# Fitting an antibody to a charged face of UPF0235 protein A2X81_18265

This site on the bacterial UPF0235 protein A2X81_18265 is a patch of strands and loops rich in lysine, arginine and other polar residues. Covering such groups strips away water, so a binder must replace the interactions they lose. The structures here are computed, and every effect on binding is a judgement from a modelled interface, not a measurement.

Target: MPPYLTTLADGAVLLHMYVQPKASKSRIVGLYDGCLKLAVAAPPVDGKANEEVVRFLSRLLGIPGRNIALHSGAQSKRKKIRIEAACDDVLDKIEKILASVSS

Starting antibody Fv: VH: QVQLVQSGAEVKKPGASVKVSCKASGYTFTDHYMEWVRQAPRQGLEWMGEIDPYDGETRLNQKFKDRVTMTRDTSTSTVYMELSSLRSEDTAVYYCARENYTGALDYWGQGTLVTVSS VL: DIVMTQTPLSLSVTPGQPASISCRSSQSLSDDDGYAELYWYLHKPGQPPQLLIYEVSKRASGVPDRFSGSGSGTDFTLKISRVEAEDVGVYYCMQNSHIPITFGGGTKVEIK

Predicted structure:
């Protein structure tokens, strides 16, 4: 329903992210151009930034890391992340996080 | 070495469609978004949209959303841009360009001249 | 849409002299950490555009150090410390912070 989340045909969720590397710590920054903006504490080498995105989301959402994978955008700041979890659960968690960032 | 090779020049009449191809080589095709940018005579550069070659999903400039279709064929590492209902103001050179991890368009195709005239 | 305004529209430069091109955006392009998705391209006649500068100030591979970029917020500058004959063409700034991606109107650089 929001622009940063879509559902895939197999029932997984696709999270649209804008990823800024070289942050002092990983954190959700807010919304950015229809994406969920994430600052990551990782160097701009794509493999390390991609690994940190998955690790951070796993901890943030309480979803096992094996259920979170880079879908596309390996060589882009605009990444799509596949999450094998219920859409309502992912949406509820992200909306609570966004409310806390904006306050 | 990264290369983007586009299809040849086209001459079209108003109301027709054109489909321009862009074949990529020298890198992992599905890792990079592909952009389409055009330049009309004596005008600047205008972004038309992008395609994710992994799944075929697109983000289009609203100016063109009803007339442009972008597709890809992963087996040939080729992206396509089709512009329909052509008008004389669509006369332009059309470029494909690869997006890199910095958000830059680091490699560009040679350009495809599309001329729309009666 | 973010409007990118370049000045001047053209420059006529004596070889070996500096050149400076301004690009202003209608909204701030800088994030909380000072990063801006601002890029510079050179479009030479008969060639596709080529990337010169990415992320405001970083030179692309193979770009000579006489090219430098600077700026933040809404104001950005490309400088050429010593213009050479091969630098002739139209220079464009580009933002990739917001869809649609937008370019400045271009600055033509000529040798006089």
């Amino acid at each position: 329903m929001p622009p940063y989340l879509t559902t895939l045909a197999d029932g997984a969720v696709l999270l649209h992210m804008y990823v800024q590397p070289k942050a002092s710590k990983s954190r959700i920054v807010g919304l950015y151009d229809g994406c969920l903006k994430l600052a990551v504490a990782a160097p701009p080498v794509d493999g390390k930034a991609n690994e940190e995105v998955v690790r951070f989301l796993s901890r943030l959402l309480g979803i096992p890391g094996r259920n979170i994978a880079l879908h596309s955008g390996a060589q882009s700041k605009r990444k799509k992340i596949r999450i094998e979890a219920a859409c309502d659960d992912v949406l509820d968690k992200i909306e609570k996080i966004l409310a806390s960032v904006s306050s | 070495q990264v290369q983007l090779v586009q299809s040849g020049a086209e001459v079209k009449k108003p109301g027709a469609s054109v489909k321009v191809s862009c074949k990529a080589s020298g890198y992992t095709f599905t890792d990079h978004y592909m952009e389409w940018v055009r330049q009309a005579p004596r005008q600047g550069l205008e972004w038309m949209g992008e395609i994710d070659p992994y799944d075929g999903e697109t983000r289009l400039n609203q100016k063109f959303k009803d007339r442009v279709t972008m597709t890809r064929d992963t087996s040939t590492s080729t992206v396509y841009m089709e512009l329909s209902s052509l008008r004389s103001e669509d006369t332009a050179v059309y470029y494909c360009a690869r997006e890199n991890y910095t958000g830059a368009l680091d490699y560009w195709g040679q350009g495809t001249l599309v001329t729309v005239s009666s | 849409d973010i409007v990118m305004t370049q000045t001047p529209l053209s420059l006529s430069v004596t070889p070996g002299q500096p050149a400076s091109i301004s690009c202003r955006s209608s909204q701030s392009l800088s994030d909380d950490d000072g990063y801006a998705e601002l890029y510079w391209y050179l479009h030479k006649p008969g060639q596709p555009p080529q990337l010169l500068i990415y992320e405001v100030s970083k030179r692309a591979s193979g770009v000579p150090d006489r090219f430098s970029g600077s700026g933040s917020g809404t104001d950005f500058t490309l400088k050429i410390s010593r213009v050479e004959a091969e630098d002739v063409g139209v220079y464009y700034c580009m933002q990739n912070s917001h869809i649609p991606i937008t370019f400045g109107g271009g600055t033509k650089v000529e040798i006089k």

Numbering runs sequentially along each chain, not by an antibody scheme. Binder residues are labelled heavy or light; the others are the target's. Each mutant is built on and compared with the reference, the best design so far, which changes only when a mutant beats it.

## Heavy Tyr33→Ser, light Ile99→Lys

With heavy Tyr33→Ser and light Ile99→Lys, predicted affinity falls sharply. In the reference, the CDR-H1 tyrosine rests against Gly73, Ser76 and Arg78, and the CDR-L3 isoleucine against target Asp33. The mutant cannot be placed reliably, so lost packing is only a plausible cause.

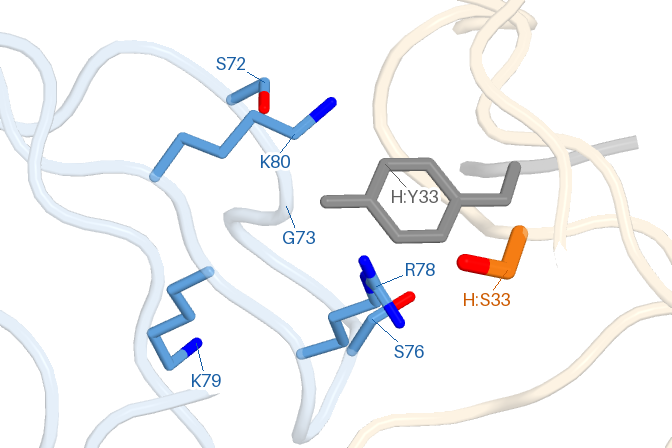
Heavy Tyr33→Ser near Gly73, Ser76 and Arg78, with the old side chain gray, the new one orange and target residues blue. Only one of the repeated predictions is pictured each time, with dashes for its possible hydrogen bonds; the discussion ignores those that don't recur across predictions.

## Heavy Asp55→His, heavy Glu99→Thr

Once heavy Asp55→His and heavy Glu99→Thr are introduced, the antibody becomes a far weaker predicted binder. The original CDR-H2 aspartate pairs with Lys80 and hydrogen-bonds to His71, while the CDR-H3 glutamate bonds to Ser76. Removing both acids probably spoils the charge match, though no dependable pose shows how.

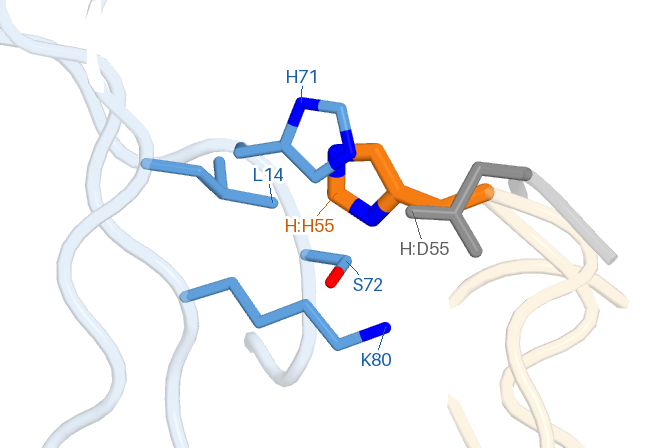
Heavy Asp55→His, overlaid on the reference pose, near His71 and Lys80.

## Heavy Asp55→Arg, heavy Thr102→Lys

The mutant with heavy Asp55→Arg and heavy Thr102→Lys is predicted to bind much less tightly than the reference. Positive charges replace a partner of Lys80 and a CDR-H3 residue grazing Lys77. Repulsion is a reasonable inference, but the new geometry is uncertain.

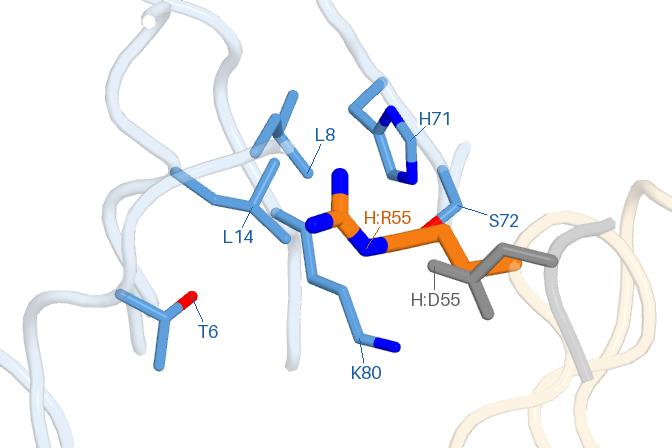
Heavy Asp55→Arg, overlaid on the reference pose, near Leu14, His71 and Lys80.

## Light Asp32→Gly, light Ser97→Asp

Set against the reference, light Asp32→Gly with light Ser97→Asp gives a roughly equivalent predicted binder and is not kept. Light position 32, in CDR-L1, makes no lasting contact either way. The new CDR-L3 aspartate retains serine's hydrogen bond to target Tyr32 and adds packing and a backbone bond, without evident benefit.

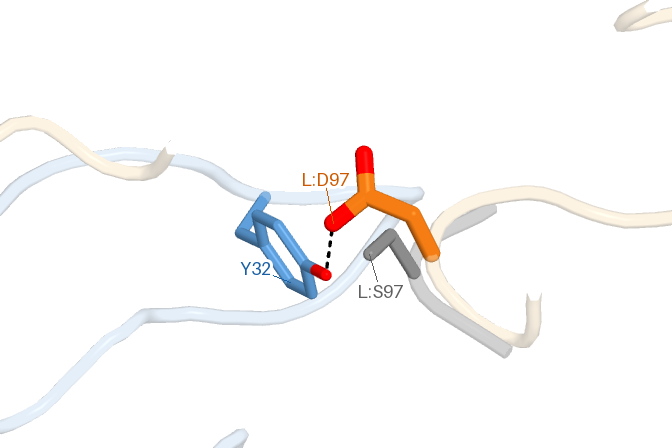
Light Ser97→Asp beside target Tyr32.

## Light Tyr35→Leu, light Glu37→Phe

Light Tyr35→Leu and light Glu37→Phe likely make a far poorer binder in the model. In CDR-L1, the tyrosine lies against Gln20, and the glutamate bonds to Tyr18 and pairs with Lys77. Hydrocarbon side chains cannot replace those polar bonds, which may explain why no convincing pose emerges.

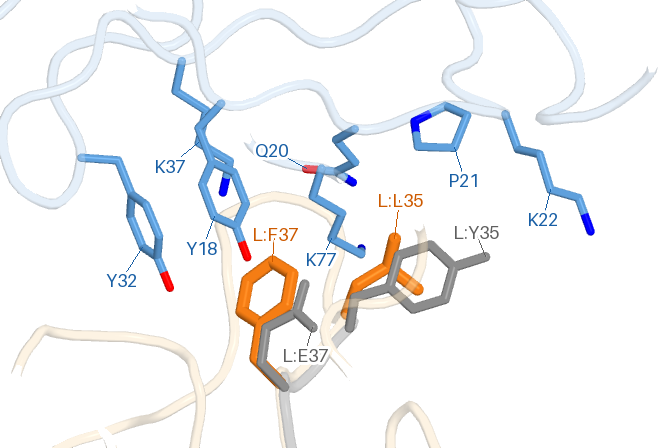
Light Glu37→Phe and light Tyr35→Leu near Tyr18, Gln20 and Lys77.

## Heavy Asp52→Trp, light Tyr35→Lys

The mutant with heavy Asp52→Trp and light Tyr35→Lys is dropped, as its computed binding is far worse. A bulky ring replaces the CDR-H2 acid holding Ser72 and Lys80, and a positive charge replaces the ring beside Gln20. Either could hurt; the mutant's placement is unresolved.

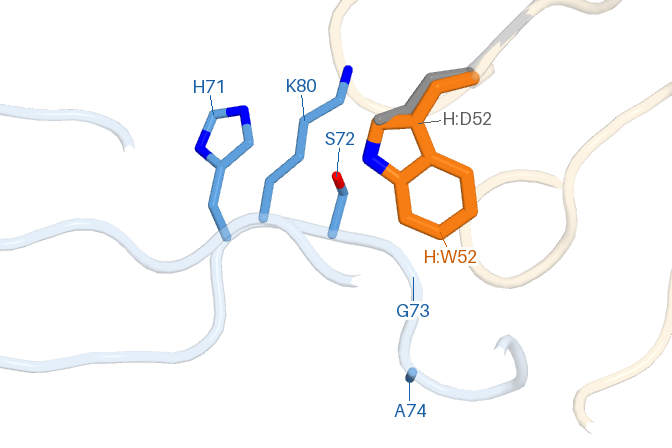
Heavy Asp52→Trp, overlaid on the reference pose, near Ser72 and Lys80.

## Heavy Tyr101→Met, light Pro100→Thr

With heavy Tyr101→Met and light Pro100→Thr, predicted affinity rises, giving a new reference. The CDR-H3 methionine preserves the main-chain bond to Gln75 and settles against Pro44, Gln75 and Ser76, perhaps because it flexes where a ring cannot. The CDR-L3 threonine only brushes target Asp33, but could contribute through loop shape.

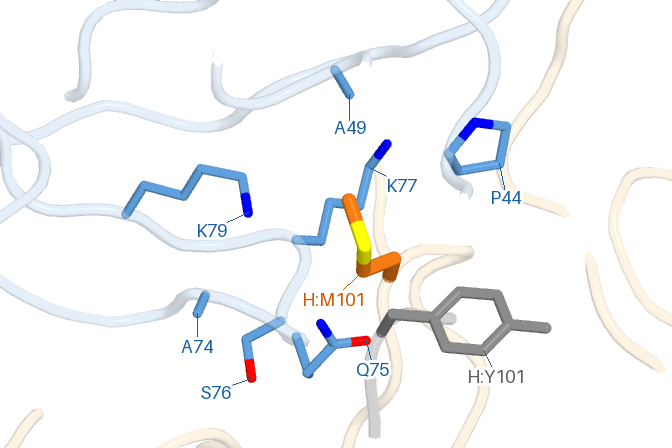
Heavy Tyr101→Met near Pro44, Gln75 and Ser76.

## Heavy Thr102→Val, light Gly34→Asp

Once heavy Thr102→Val and light Gly34→Asp are introduced, the antibody becomes a tighter predicted binder, and both carry forward. Valine grazes Pro21 as well as Lys77, while the CDR-L1 aspartate, like glycine before it, has no steady partner. These contacts do not explain the gain.

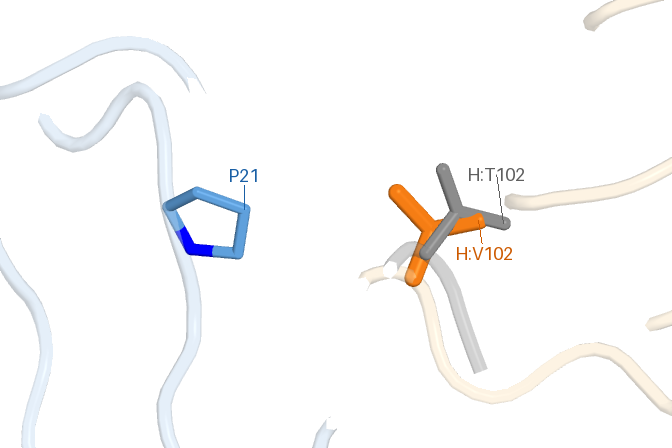
Heavy Thr102→Val beside Pro21.

## Heavy Tyr33→Leu, light Ile99→Tyr

The mutant with heavy Tyr33→Leu and light Ile99→Tyr is predicted to bind much less tightly. Leucine preserves the contacts with Ser76 and Arg78, but the light-chain tyrosine loses isoleucine's backbone bond to Tyr18 and its contact with Cys35. Heavy Glu50 and heavy Glu57 also stop packing against Arg78 and Lys80, respectively, suggesting a wider disturbance.

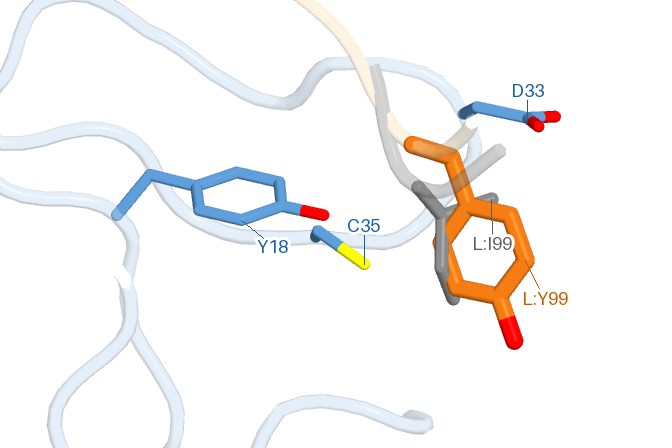
Light Ile99→Tyr near target Tyr18, Asp33 and Cys35.

## Heavy Glu99→Asp, heavy Ala104→Ser

Set against the reference, heavy Glu99→Asp with heavy Ala104→Ser gives a stronger predicted binder, which replaces it. The shorter acid gives up a salt bridge to Arg78 but nestles against Ser76, still bonding to it and to the Lys77 backbone. The CDR-H3 serine makes no stable contact, while light Ser97 gains bonds to target Lys37. Either substitution might seat the loops better.

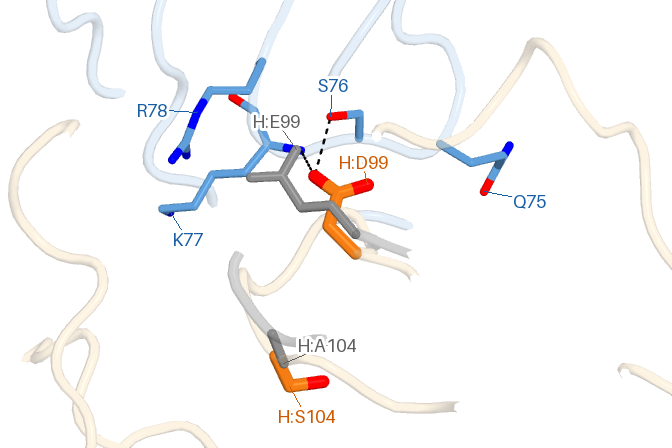
Heavy Glu99→Asp and heavy Ala104→Ser with Ser76, Lys77 and Arg78.

## Heavy Asp99→Glu, heavy Met101→Phe

Heavy Asp99→Glu and heavy Met101→Phe likely make a poorer binder in the model. Phenylalanine newly reaches Ala49, Asn50 and Lys79, yet both substituted residues lose contact with Ser76. A close fit there may matter more than extra reach.

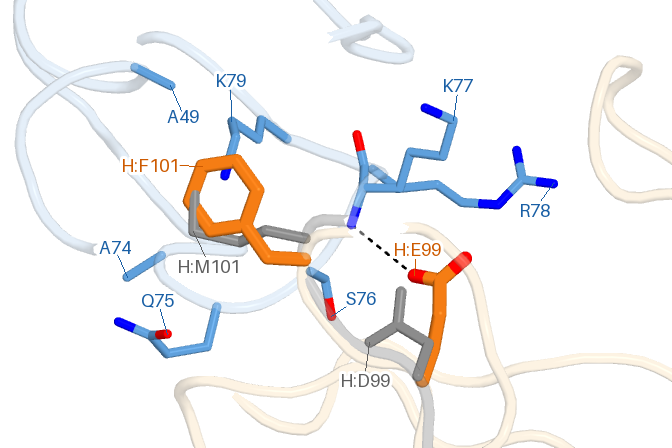
Heavy Met101→Phe and heavy Asp99→Glu near Ala49, Ser76 and Lys79.

## Heavy Asp31→Ser, Asp55→Asn and Glu57→Arg, light Glu37→His

The mutant with heavy Asp31→Ser, heavy Asp55→Asn, heavy Glu57→Arg and light Glu37→His is dropped, as its computed binding is far worse. The CDR-H1 aspartate lies against Ala74 and Gln75, the CDR-H2 acids pair with Lys80, and the light-chain glutamate bridges target Lys37 and Lys77. Lost negative charge is the likely cause, though no trustworthy pose confirms it.

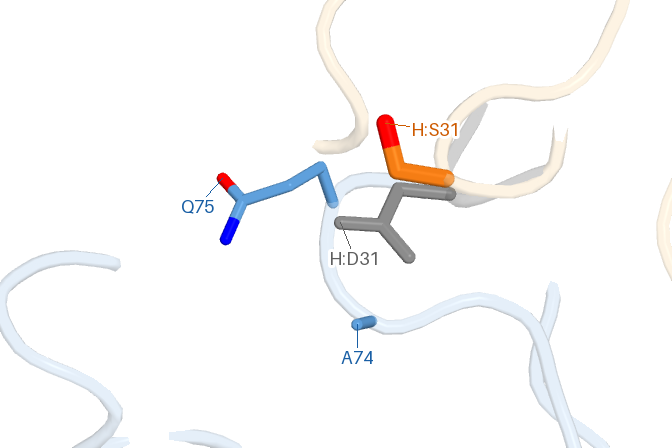
Heavy Asp31→Ser, overlaid on the reference pose, beside Ala74 and Gln75.

## Heavy Tyr33→Ser, heavy Asp99→Tyr

With heavy Tyr33→Ser and heavy Asp99→Tyr, predicted affinity falls steeply. Serine bonds to Ser76 but lacks the ring's contact with Arg78. The new tyrosine leans on Ser76 and Lys77 without aspartate's hydrogen bonds, and heavy Asn100 loses its main-chain bond to Lys77. Bulk seems a poor replacement for this network.

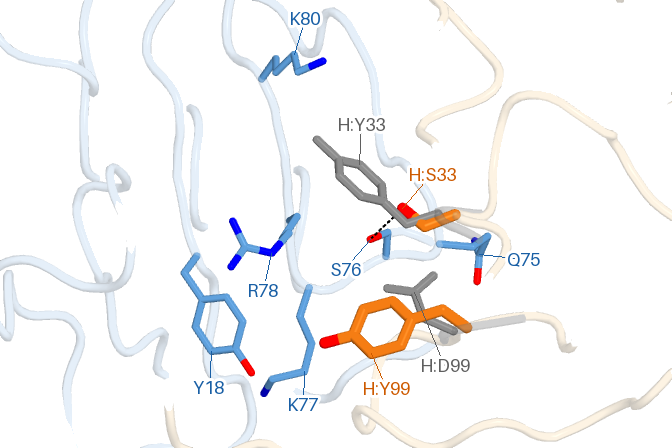
Heavy Asp99→Tyr and heavy Tyr33→Ser near Ser76, Lys77 and Arg78.

## Heavy Tyr54→Trp, light Tyr35→Lys

Once heavy Tyr54→Trp and light Tyr35→Lys are introduced, the antibody becomes a weaker predicted binder. The CDR-H2 tryptophan still covers His71 and Ser72 and adds a bond to the His71 backbone. Lysine merely skims Gln20 and Lys22, and light Asp31 loses its salt bridge to Arg27, so positive charge in CDR-L1 may be the liability.

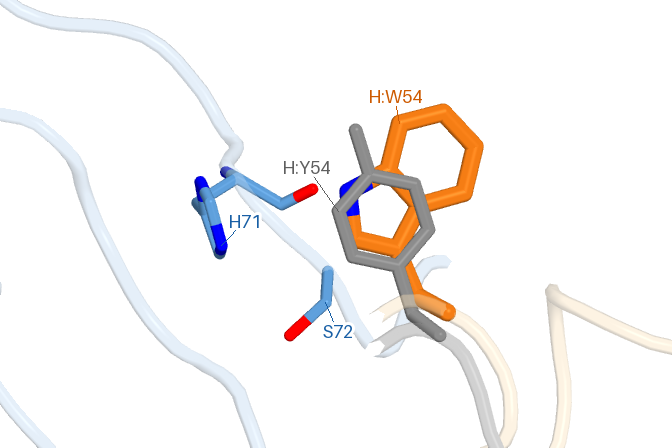
Heavy Tyr54→Trp beside His71 and Ser72.

## Light Tyr35→His, light Glu37→Tyr

The mutant with light Tyr35→His and light Glu37→Tyr is predicted to bind less tightly. Histidine meets Lys22 instead of Gln20. The new tyrosine touches Gln20 and Lys77 but forfeits glutamate's salt bridges to target Lys37 and Lys77, a plausible source of the loss.

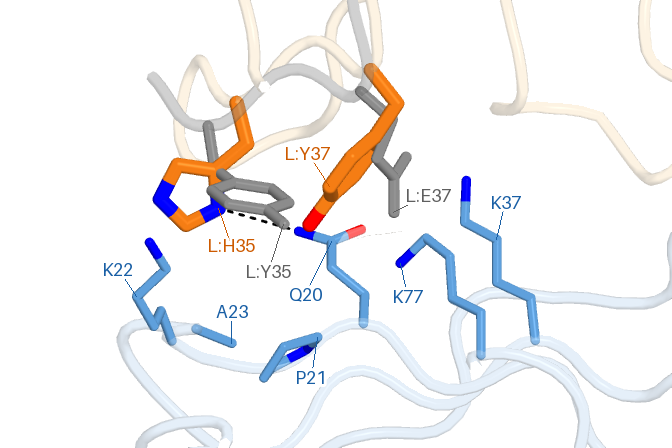
Light Glu37→Tyr and light Tyr35→His near target Gln20, Lys22, Lys37 and Lys77.

## Heavy Tyr54→Ala, light Tyr35→Asp, Asn96→Asp and Ser97→Asp

Set against the reference, heavy Tyr54→Ala with light Tyr35→Asp, light Asn96→Asp and light Ser97→Asp gives a roughly equivalent predicted binder and is not kept. In CDR-L3, light Asp96 and light Asp97 form salt bridges with target Arg78 and Lys37, respectively, while light Asp35 makes a backbone bond to Gln20. Alanine surrenders the packing against His71 and Ser72, so gains and losses may cancel.

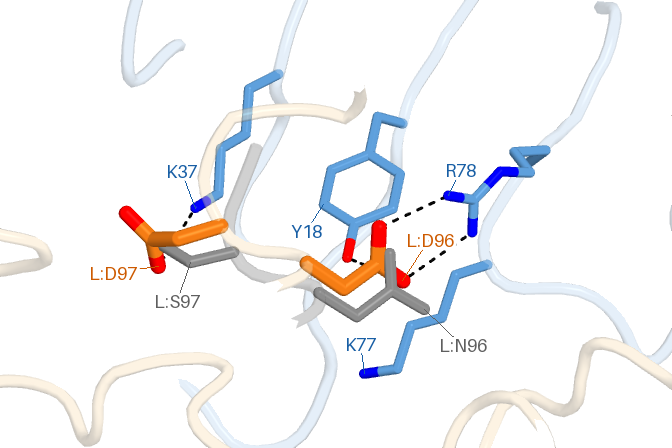
Light Asn96→Asp and light Ser97→Asp near target Tyr18, Lys37 and Arg78.

## Heavy Glu57→Trp and Asn100→Thr, light Tyr35→Glu and His98→Tyr

Heavy Glu57→Trp, heavy Asn100→Thr, light Tyr35→Glu and light His98→Tyr likely make a better binder in the model, and all are kept. Tryptophan lies against His16 and Lys80, giving up glutamate's polar bonds to them. The CDR-H3 threonine preserves the main-chain bond to Lys77, and the CDR-L3 tyrosine the contact with target Tyr32. Light Glu35 trades packing for a backbone bond to Gln20, while light Asp34 takes over Ser24 and Arg27 from light Asp33. No single substitution can claim the gain.

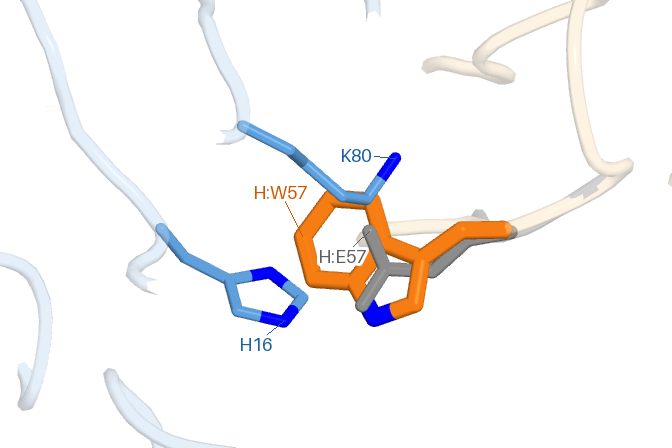
Heavy Glu57→Trp beside His16 and Lys80.

## What this target wants

This last mutant is the best overall, predicted to bind far better than the start.

Final Fv: VH: QVQLVQSGAEVKKPGASVKVSCKASGYTFTDHYMEWVRQAPRQGLEWMGEIDPYDGWTRLNQKFKDRVTMTRDTSTSTVYMELSSLRSEDTAVYYCARDTMVGSLDYWGQGTLVTVSS VL: DIVMTQTPLSLSVTPGQPASISCRSSQSLSDDDDEAELYWYLHKPGQPPQLLIYEVSKRASGVPDRFSGSGSGTDFTLKISRVEAEDVGVYYCMQNSYITITFGGGTKVEIK

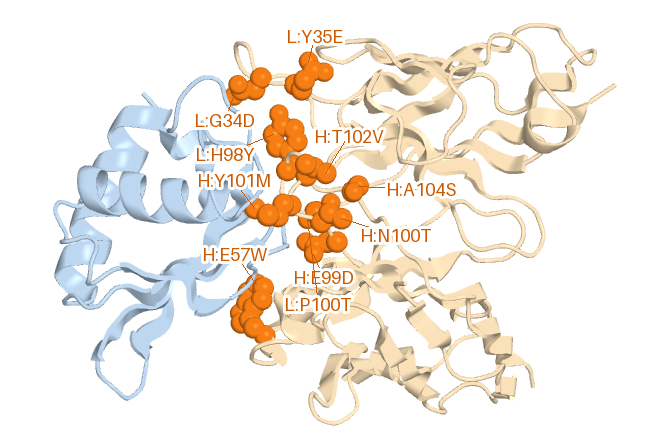
The final complex, with the target pale blue, the binder pale orange and side chains that differ from the start as orange spheres.

Because the substitutions come in groups, preferences at single positions are inferences. The predictions favor a close grip on the target loop from Gln75 to Lys77: a short acid at heavy 99, main-chain bonds from heavy 31, 100 and 101, and a flexible methionine at heavy 101 reaching Pro44. They also favor acids facing the target's basic residues, with heavy Asp52 and heavy Asp55 at Lys80, and light Glu37 between target Lys37 and Lys77.

Around these, the favored packing comes from heavy Tyr33 against Arg78, heavy Tyr54 against His71 and light Ile99 against Cys35. Heavy 57 accepts tryptophan and light 35 accepts an acid, although extra salt bridges do not guarantee a gain. The predictions argue against adding positive charge near the target's lysines, shrinking heavy Tyr33, or replacing the acids at heavy 52, heavy 99 and light 37 with aromatic rings.